# Fitting an antibody Fv to Immunity protein 68

The site on Immunity protein 68, from Bacillales, posed a problem of mixed chemistry. Its largely helical surface interleaved hydrophobic side chains with acids and bases, so a binder had to cover greasy patches without burying charges unpartnered.

Target sequence: MMYIERWWGEYIGGTDDTYTLIDYFVNREFESDIPTEINVKNILQDFQLNNTREIKDLRQTKDIYYIIEKEFFQDIGCVINLLMDITAIILECQKNGKVHLTDLAGGIMDKNAVISLKVEKEEMAFLSGVLEDFIHNPLSYDLAEFCPEDDMREIAKACKEIITELNI

Starting Fv: VH: QVQLQESGAEVMKPGASVKISCKATGYSLLGHPMEWMKQRPGGGLEYIGEINLIFDSTYYNEKFKGKATFTADTSSNTAYMQLSSLTSEDSAVYYCARGLFNVEYWGQGTTLTVSS VL: DIELTQSPATLSVTPGDSVSLSCRASQSVDKYLHWYQQKSHEPPRLLIKYADELESGIPSRFSGSGSGTDFTLSINSVETEDFGMYFCGQSDDLPYTFGGGTKLEIK

In silico complex, binder last:
Amino acid sequence: MMYIERWWGEYIGGTDDTYTLIDYFVNREFESDIPTEINVKNILQDFQLNNTREIKDLRQTKDIYYIIEKEFFQDIGCVINLLMDITAIILECQKNGKVHLTDLAGGIMDKNAVISLKVEKEEMAFLSGVLEDFIHNPLSYDLAEFCPEDDMREIAKACKEIITELNI
Amino acid sequence: QVQLQESGAEVMKPGASVKISCKATGYSLLGHPMEWMKQRPGGGLEYIGEINLIFDSTYYNEKFKGKATFTADTSSNTAYMQLSSLTSEDSAVYYCARGLFNVEYWGQGTTLTVSS
Amino acid sequence: DIELTQSPATLSVTPGDSVSLSCRASQSVDKYLHWYQQKSHEPPRLLIKYADELESGIPSRFSGSGSGTDFTLSINSVETEDFGMYFCGQSDDLPYTFGGGTKLEIK
């Protein structure tokens, strides 16, 4: 049972962007008895987010995708969804050391599909800075085009709760 | 270890401007918004606002719009607050600070005295 | 703006006494209420975050309680180093605001 269960699956962890992120994690080979360690720096790089100086407006989503094969990729619809999902999973890994992809997806997956996220200070600071902006300005984000104002404020409250638990 | 070092005390005349610096060590200003507070003698703390360098954005408490201006120099890891059109009401101790939803780290304070 | 009202304004005690300081918000701030200590000529120091979480390095004689609008800072067995000013601050809504403070002084 995930520590983040109380948030995961409503808004955070419950979008098409969540499925894209989970597919990104599943697209690898898993070993028995050892969680697969994934560096958040590599996640951000694979989604074209590794140079924050070139991404000046994360309140909008432009050309955020991950490449499955040399010609095949999946788009992120709202980059803020991706960043909230990554941050929630970081919290899960801090609390329990690992997370089963079955628990993230709500389905049946390979029992060896277990990951752990490693996050360094620079990436944690980036995630924290963006999520703080979202918490204070949720209606300025492109996600607000798809969610009613009350839902956006509820998402921001959940995001604030998760960030508060991270103890950065 | 995180440290915030502010510039030294200032004595200014009414109508002048002053620029208070806050040098951060132990972390990068790029990753953490910088908060600014005012404390008058015998008074409580007032929140002036913040600068967020990821977004090149600032927030100012309505009470300080037009009074305070935030800038930063990332190469020296230093934040600045400029106070314009000084009056005796601006005489106070000014703090830079850092924290995610609470203020964990405070500068030592910069005492500003505005007198004729 | 959310107003924070602290009481009492001054609290005179003898070392060894136990005390409680009050902070009342004009509207709910959920758990986003923090307590700070400030000694003469020093910056504030975070004691309690999120109403009841003790900051690292703060002695366990300090504790916080409350949520919503009514909050309490408790000090069990006041020590001589505890005299000074205590402020509450909220981070639920911008602008962030602070209480007027409670002065803890030696009787």
């Amino acid at each position: 049972m995930m520590y983040i269960e109380r948030w995961w699956g409503e808004y955070i962890g419950g979008t098409d962007d969540t499925y894209t992120l989970i597919d990104y994690f599943v697209n690898r080979e898993f070993e028995s008895d050892i969680p697969t360690e994934i560096n958040v720096k590599n996640i951000l790089q694979d989604f074209q987010l590794n140079n924050t100086r070139e991404i000046k407006d994360l309140r909008q989503t432009k050309d955020i995708y991950y490449i499955i094969e040399k010609e095949f990729f999946q788009d992120i619809g709202c980059v803020i969804n991706l960043l909230m999902d990554i941050t929630a999973i970081i919290l899960e890994c801090q609390k329990n050391g690992k997370v089963h992809l079955t628990d993230l997806a709500g389905g049946i997956m390979d029992k060896n599909a277990v990951i752990s996220l490693k996050v360094e200070k620079e990436e944690m600071a980036f995630l924290s800075g963006v999520l703080e902006d979202f918490i204070h300005n949720p209606l300025s984000y492109d996600l607000a085009e798809f969610c009613p104002e009350d839902d956006m404020r509820e998402i921001a409250k959940a995001c604030k709760e998760i960030i508060t638990e991270l103890n950065i | 270890q995180v440290q915030l070092q502010e510039s030294g005390a200032e004595v200014m005349k009414p109508g002048a401007s002053v620029k208070i610096s806050c040098k951060a060590t132990g972390y990068s200003l790029l990753g953490h918004p910088m908060e600014w507070m005012k404390q008058r003698p015998g008074g409580g703390l007032e929140y002036i606002g913040e600068i967020n360098l990821i977004f090149d954005s600032t927030y100012y408490n309505e009470k300080f719009k037009g009074k305070a201006t935030f800038t930063a120099d990332t190469s020296s890891n230093t934040a600045y607050m400029q106070l314009s059109s000084l009056t005796s009401e601006d005489s106070a101790v000014y703090y830079c600070a850092r924290g995610l939803f609470n203020v964990e780290y405070w500068g030592q304070g910069t005492t500003l005295t505005v007198s004729s | 703006d959310i107003e924070l009202t602290q009481s009492p304004a001054t609290l005179s005690v003898t070392p060894g006494d136990s005390v409680s300081l009050s902070c009342r918000a004009s509207q709910s701030v959920d758990k986003y209420l923090h307590w700070y200590q400030q000694k003469s000529h020093e910056p504030p120091r975070l004691l309690i975050k999120y109403a009841d979480e003790l900051e690292s390095g703060i002695p366990s004689r300090f504790s916080g309680s409350g949520s919503g609008t009514d909050f309490t800072l408790s000090i069990n067995s006041v020590e001589t180093e505890d005299f000074g000013m205590y402020f509450c601050g909220q981070s639920d809504d911008l602008p962030y605001t602070f209480g007027g403070g409670t002065k803890l002084e030696i009787k």

All structures and effects on binding described here came from prediction, not from laboratory experiments. Binder residues are marked HC (heavy chain) or LC (light chain), the others belong to the target, and numbering is sequential along each chain. Each candidate was compared with its parent, the best design up to then.

## HC valine 103 to phenylalanine

Predicted binding improved greatly after this swap, and it was kept. Neither side chain at this CDR-H3 position made a lasting target contact, and the only new interaction put LC Asp30 near the like-charged Glu161. The contacts did not explain the gain, though the ring may have supported the loop.

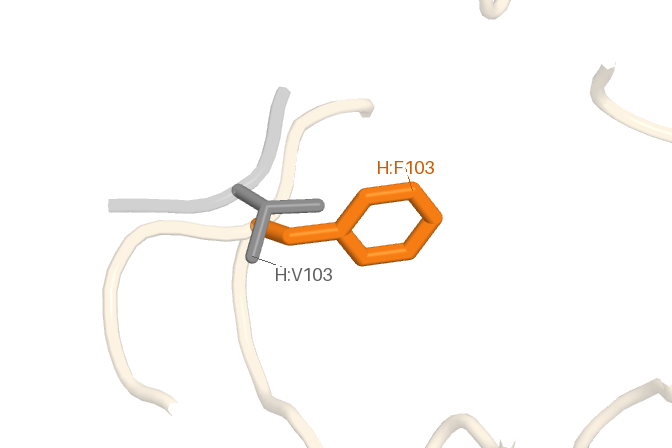
HC valine 103 to phenylalanine, old side chain gray and new orange, with no target residue (blue in the close-ups) near enough to draw. Here and below, any dashes link polar atoms that lie close in one sampled model; a bond that most other predictions lack is treated as absent in the text.

## HC phenylalanine 55 to lysine and HC leucine 100 to aspartate

Applied to the parent, these swaps strongly disfavored modelled binding. HC Phe55 had lain against Leu58, Arg59, Val130, Asp133 and Tyr141, and HC Leu100 against Ile163 and Asn167. The candidate could not be placed reliably. Charging two hydrophobic contacts was probably costly, but their shares could not be separated.

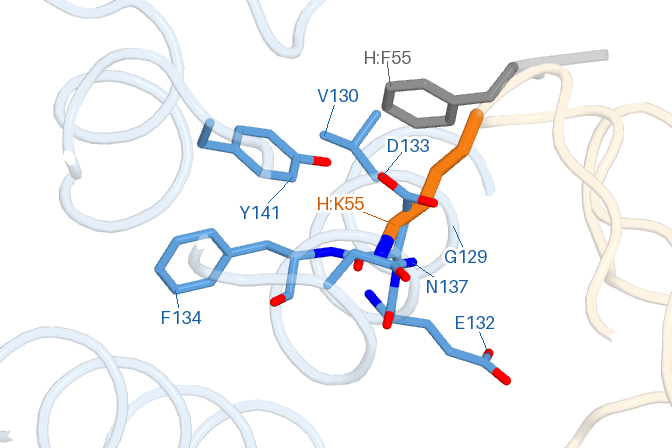
HC phenylalanine 55 to lysine, overlaid on the parent's pose near Val130, Asp133 and Tyr141.

## HC leucine 30 to isoleucine and HC asparagine 52 to aspartate

Taken together, these swaps appeared to weaken predicted binding severely. HC Leu30 in CDR-H1 had rested on Arg53, while HC Asn52 in CDR-H2 had grazed Gly129 and Asp133. No dependable pose emerged, but repulsion between the new carboxylate and Asp133 was a plausible cause.

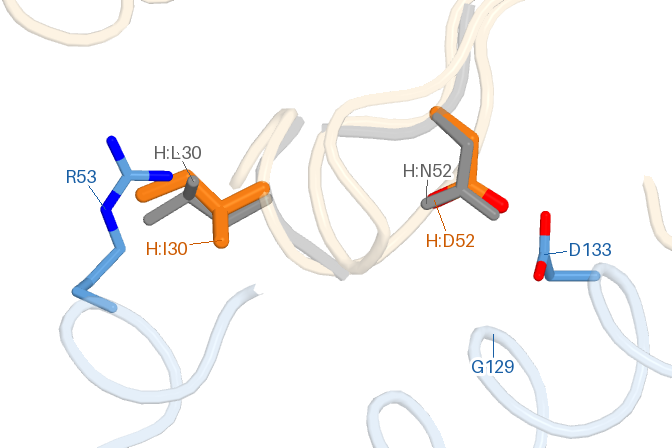
HC leucine 30 to isoleucine and HC asparagine 52 to aspartate, overlaid on the parent's pose with Arg53, Gly129 and Asp133.

## HC leucine 100 to tyrosine and LC tyrosine 50 to glutamine

This pair gave a much looser predicted binder than the parent, with no trustworthy pose. Tyrosine may have been too bulky where HC Leu100 had met Ile163 and Asn167, and glutamine removed the CDR-L2 ring that had covered Thr164. Either could have been responsible.

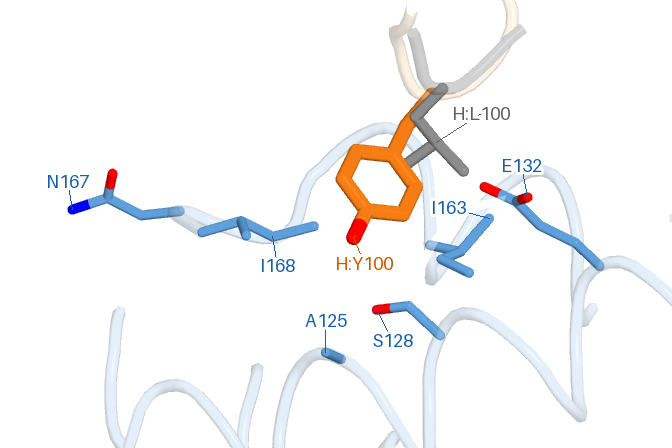
HC leucine 100 to tyrosine, with Glu132, Ile163, Asn167 and Ile168.

## HC leucine 30 to isoleucine

Computed binding improved after this swap alone, and the candidate became the parent. Isoleucine only brushed Arg53, where leucine had packed, and HC Phe55 lost Arg59, so the contacts offered no clear reason. The result did implicate HC Asp52 in the earlier pair's decline.

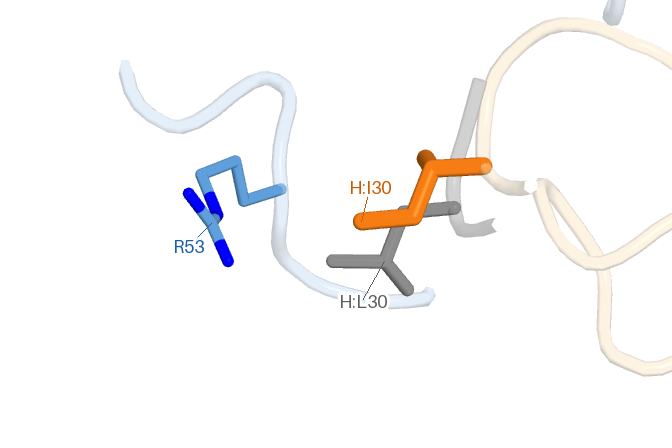
HC leucine 30 to isoleucine, beside Arg53.

## LC serine 91 to alanine

Made in the parent, this swap disfavored predicted binding. The CDR-L3 serine had made a backbone hydrogen bond to Lys160, which alanine scarcely reached. Hydrogen bonds from HC Glu50 to His136 and HC Asn52 to the Gly129 backbone also disappeared. New contacts, including a salt bridge between LC Asp92 and Lys160, evidently did not compensate. The hydroxyl may have helped position the loop.

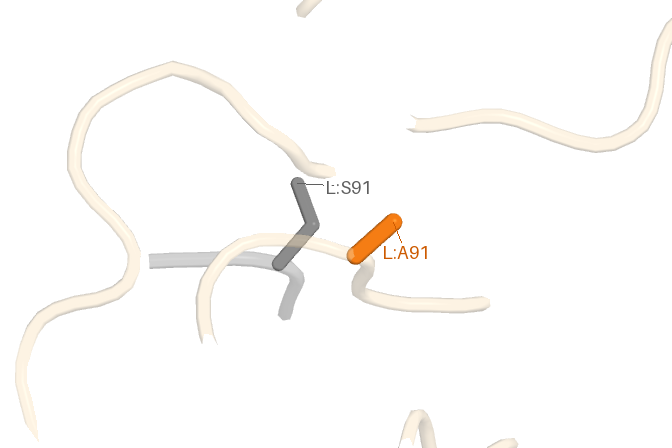
LC serine 91 to alanine, with no target residue close enough to show.

## HC phenylalanine 101 to glutamine and LC aspartate 92 to tyrosine

As a pair, these swaps appeared highly unfavorable to modelled binding. HC Phe101 in CDR-H3 had nestled among Ile135, Lys160 and Ile163, and LC Asp92 had made a backbone hydrogen bond to Lys160. The candidate's placement was uncertain. An amide probably suited that largely aliphatic patch poorly, although the tyrosine could also have interfered.

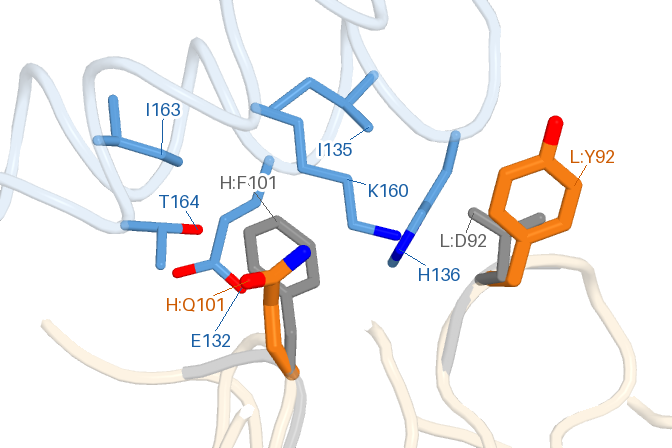
HC phenylalanine 101 to glutamine and LC aspartate 92 to tyrosine, overlaid on the parent's pose near Ile135, Lys160 and Ile163.

## LC tyrosine 50 to leucine and LC leucine 94 to isoleucine

The resulting candidate was predicted to bind far more loosely than the parent. LC Tyr50 had leaned on Thr164 and LC Leu94 on His136, and no convincing pose remained. Both replacements were hydrophobic, suggesting that shape mattered at one or both positions.

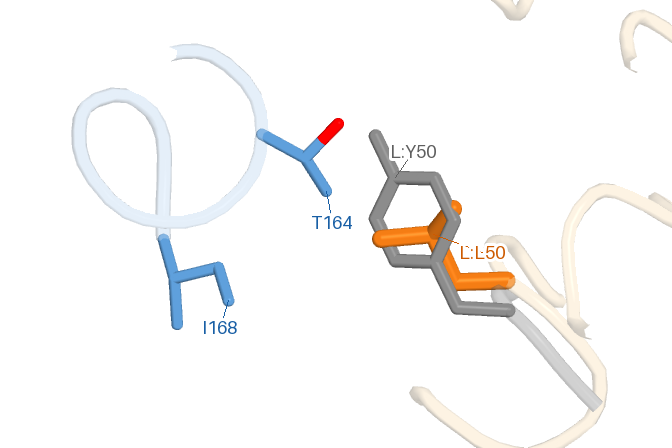
LC tyrosine 50 to leucine, with Thr164 and Ile168.

## HC leucine 53 to proline and LC aspartate 30 to glutamate

Predicted binding improved after these swaps, and both were carried forward. With its extra methylene, LC Glu30 in CDR-L1 reached Lys157 for a salt bridge, although it stayed near Glu161. HC position 53 made no persistent contact before or after, but neighboring HC Ile54 and HC Phe55 both gained Ile55, while HC Ile54 lost Phe126. The salt bridge, a proline-adjusted CDR-H2, or both could have helped.

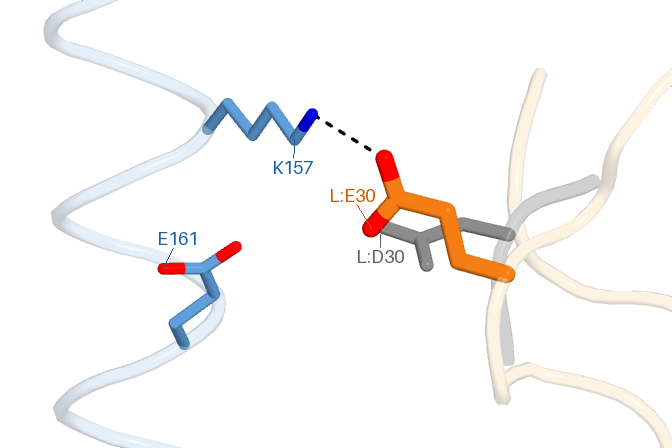
LC aspartate 30 to glutamate, with Lys157 and Glu161.

## HC serine 57 to aspartate and HC phenylalanine 101 to asparagine

Introduced into the parent, these swaps heavily disfavored computed binding and left the pose unresolved. HC Ser57 had hydrogen-bonded to Asp133, which an aspartate would probably repel. Asparagine also removed the ring that had contacted Ile135, Lys160 and Ile163. Neither effect was isolated.

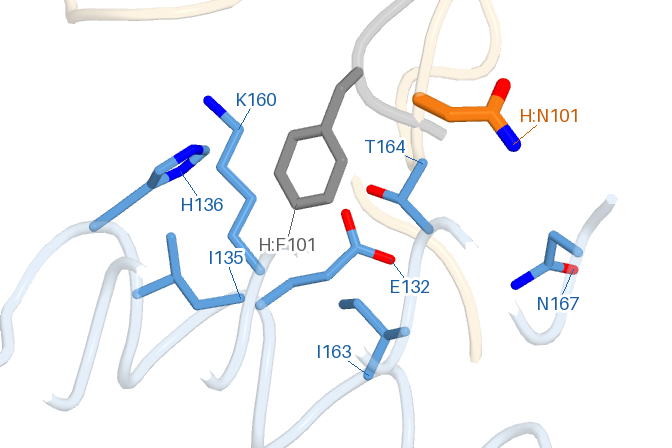
HC phenylalanine 101 to asparagine, overlaid on the parent's pose near Ile135, Lys160 and Ile163.

## HC isoleucine 54 to leucine

Taken on its own, this swap appeared to disfavor predicted binding. Leucine kept Gly129 and Val130 but traded Ile55 for Phe126. HC His32 gained Ala125, whereas HC Phe55 lost Ile55, Lys56 and Asp57. Moving the side chain's branch point seemed to draw its neighbor off that target loop.

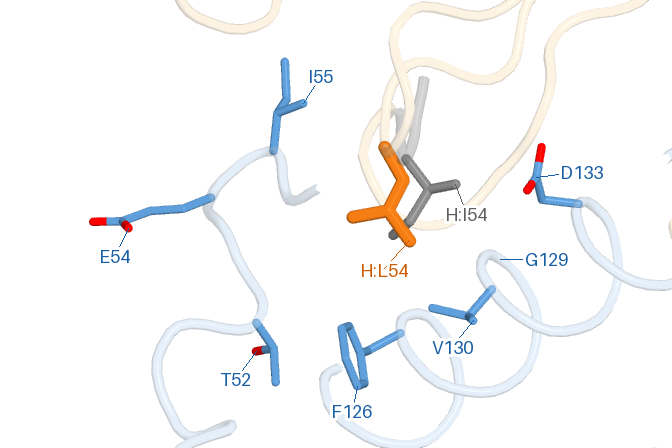
HC isoleucine 54 to leucine, with Ile55, Phe126, Gly129 and Val130.

## HC serine 28 to aspartate and HC histidine 32 to phenylalanine

These CDR-H1 swaps produced a tighter predicted binder, which became the parent. Where serine had lacked a regular partner, HC Asp28 formed a salt bridge with Arg53. HC Phe32 settled against Ile168, whereas histidine had only skimmed Ala125. Both matches made chemical sense, though neither was tested alone. Elsewhere, HC Asn52 gained a hydrogen bond to Glu132, HC Glu50 lost its bond to His136 and sat near Glu132, and HC Leu100 left Ile163 and Asn167.

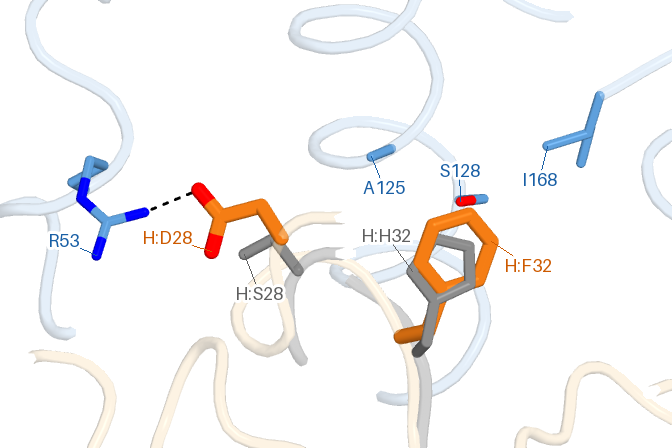
HC serine 28 to aspartate and HC histidine 32 to phenylalanine, with Arg53, Ala125 and Ile168.

## HC aspartate 28 to asparagine and HC asparagine 52 to aspartate

Modelled binding deteriorated after these swaps, and the Fv adopted a different pose. HC Asn28 lay against Ala125, without the Arg53 salt bridge. HC Asp52 met Thr52 instead of hydrogen-bonding to Glu132 and the Gly129 backbone. Replacing a donor with an acid again looked unsuitable there, though the lost bridge may have contributed.

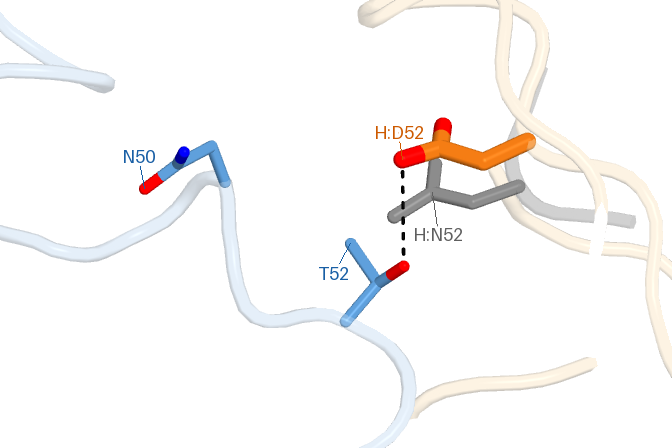
HC asparagine 52 to aspartate near Asn50 and Thr52, with the parent overlaid on the new pose.

## HC glycine 31 to glutamate

Applied to the parent, this swap was roughly neutral for predicted binding and was not kept. Glycine had lightly touched Ala125, Ser128 and Gly129, whereas glutamate rested on Lys121 in a shifted pose. HC Asp28 switched its salt bridge from Arg53 to Lys121, and HC Phe32 lost Ile168. Gains and losses apparently cancelled.

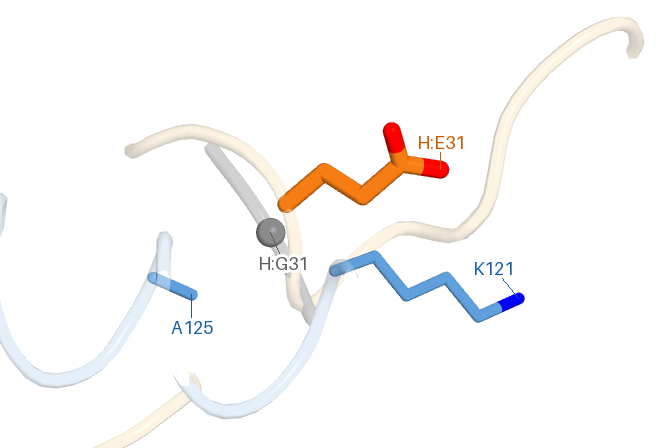
HC glycine 31 to glutamate near Lys121 and Ala125, with the parent overlaid on the new pose.

## HC phenylalanine 32 to valine and HC isoleucine 54 to phenylalanine

Together, these swaps appeared to reduce computed binding sharply. Valine lost the ring's contact with Ile168, and HC Phe54 lay on Glu122 and Phe126, giving up Gly129 and Val130. The hydrogen bonds from HC Asn52 and HC Ser57 vanished too. The larger residue may have displaced CDR-H2, but the smaller one could also have mattered.

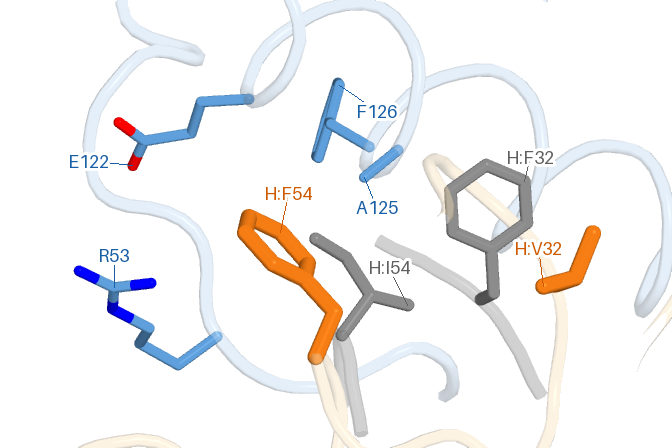
HC phenylalanine 32 to valine and HC isoleucine 54 to phenylalanine near Glu122, Ala125 and Phe126, with the parent overlaid on the new pose.

## The final design and the target's preferences

The best design was the candidate that introduced HC Asp28 and HC Phe32, having inherited HC Ile30, HC Pro53, HC Phe103 and LC Glu30. Its interface was confidently modelled, and its predicted binding far exceeded that of the starting Fv.

Final Fv: VH: QVQLQESGAEVMKPGASVKISCKATGYDLIGFPMEWMKQRPGGGLEYIGEINPIFDSTYYNEKFKGKATFTADTSSNTAYMQLSSLTSEDSAVYYCARGLFNFEYWGQGTTLTVSS VL: DIELTQSPATLSVTPGDSVSLSCRASQSVEKYLHWYQQKSHEPPRLLIKYADELESGIPSRFSGSGSGTDFTLSINSVETEDFGMYFCGQSDDLPYTFGGGTKLEIK

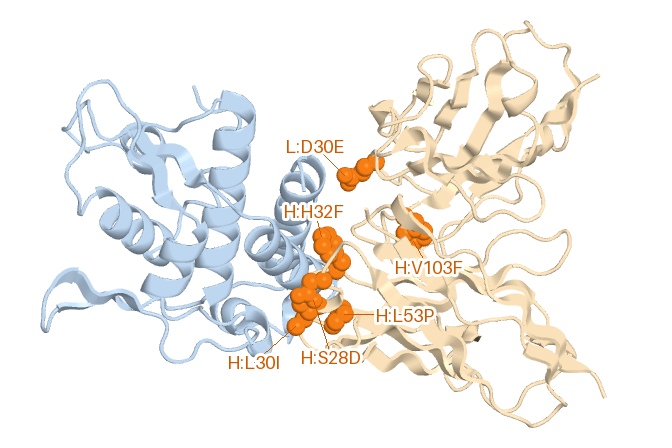
The whole final complex, target pale blue and binder pale orange, with side chains changed from the start as orange spheres.

The predictions favored aromatic and aliphatic side chains at the main packing sites: HC Phe101 against Ile135, Lys160 and Ile163, HC Ile54 and HC Phe55 around Val130, and HC Phe32 on Ile168. LC Tyr32 and LC Tyr50 covered Thr164, while LC Leu94 and LC Tyr96 met His136. Neutral polar residues suited HC positions 52 and 57, facing Glu132 and Asp133, and serine suited LC position 91 beside Lys160. Acids were accommodated where they reached a base, with HC Asp28 at Arg53 and LC Glu30 at Lys157. HC Phe103 and HC Ile30 each helped despite little or no direct contact at first.

Many of these preferences rested on paired swaps and so remained inferences. Within that limit, the predictions argued against adding acids beside Glu132 and Asp133, making the hydrophobic contacts polar or charged, and changing the branching or bulk of HC Ile54.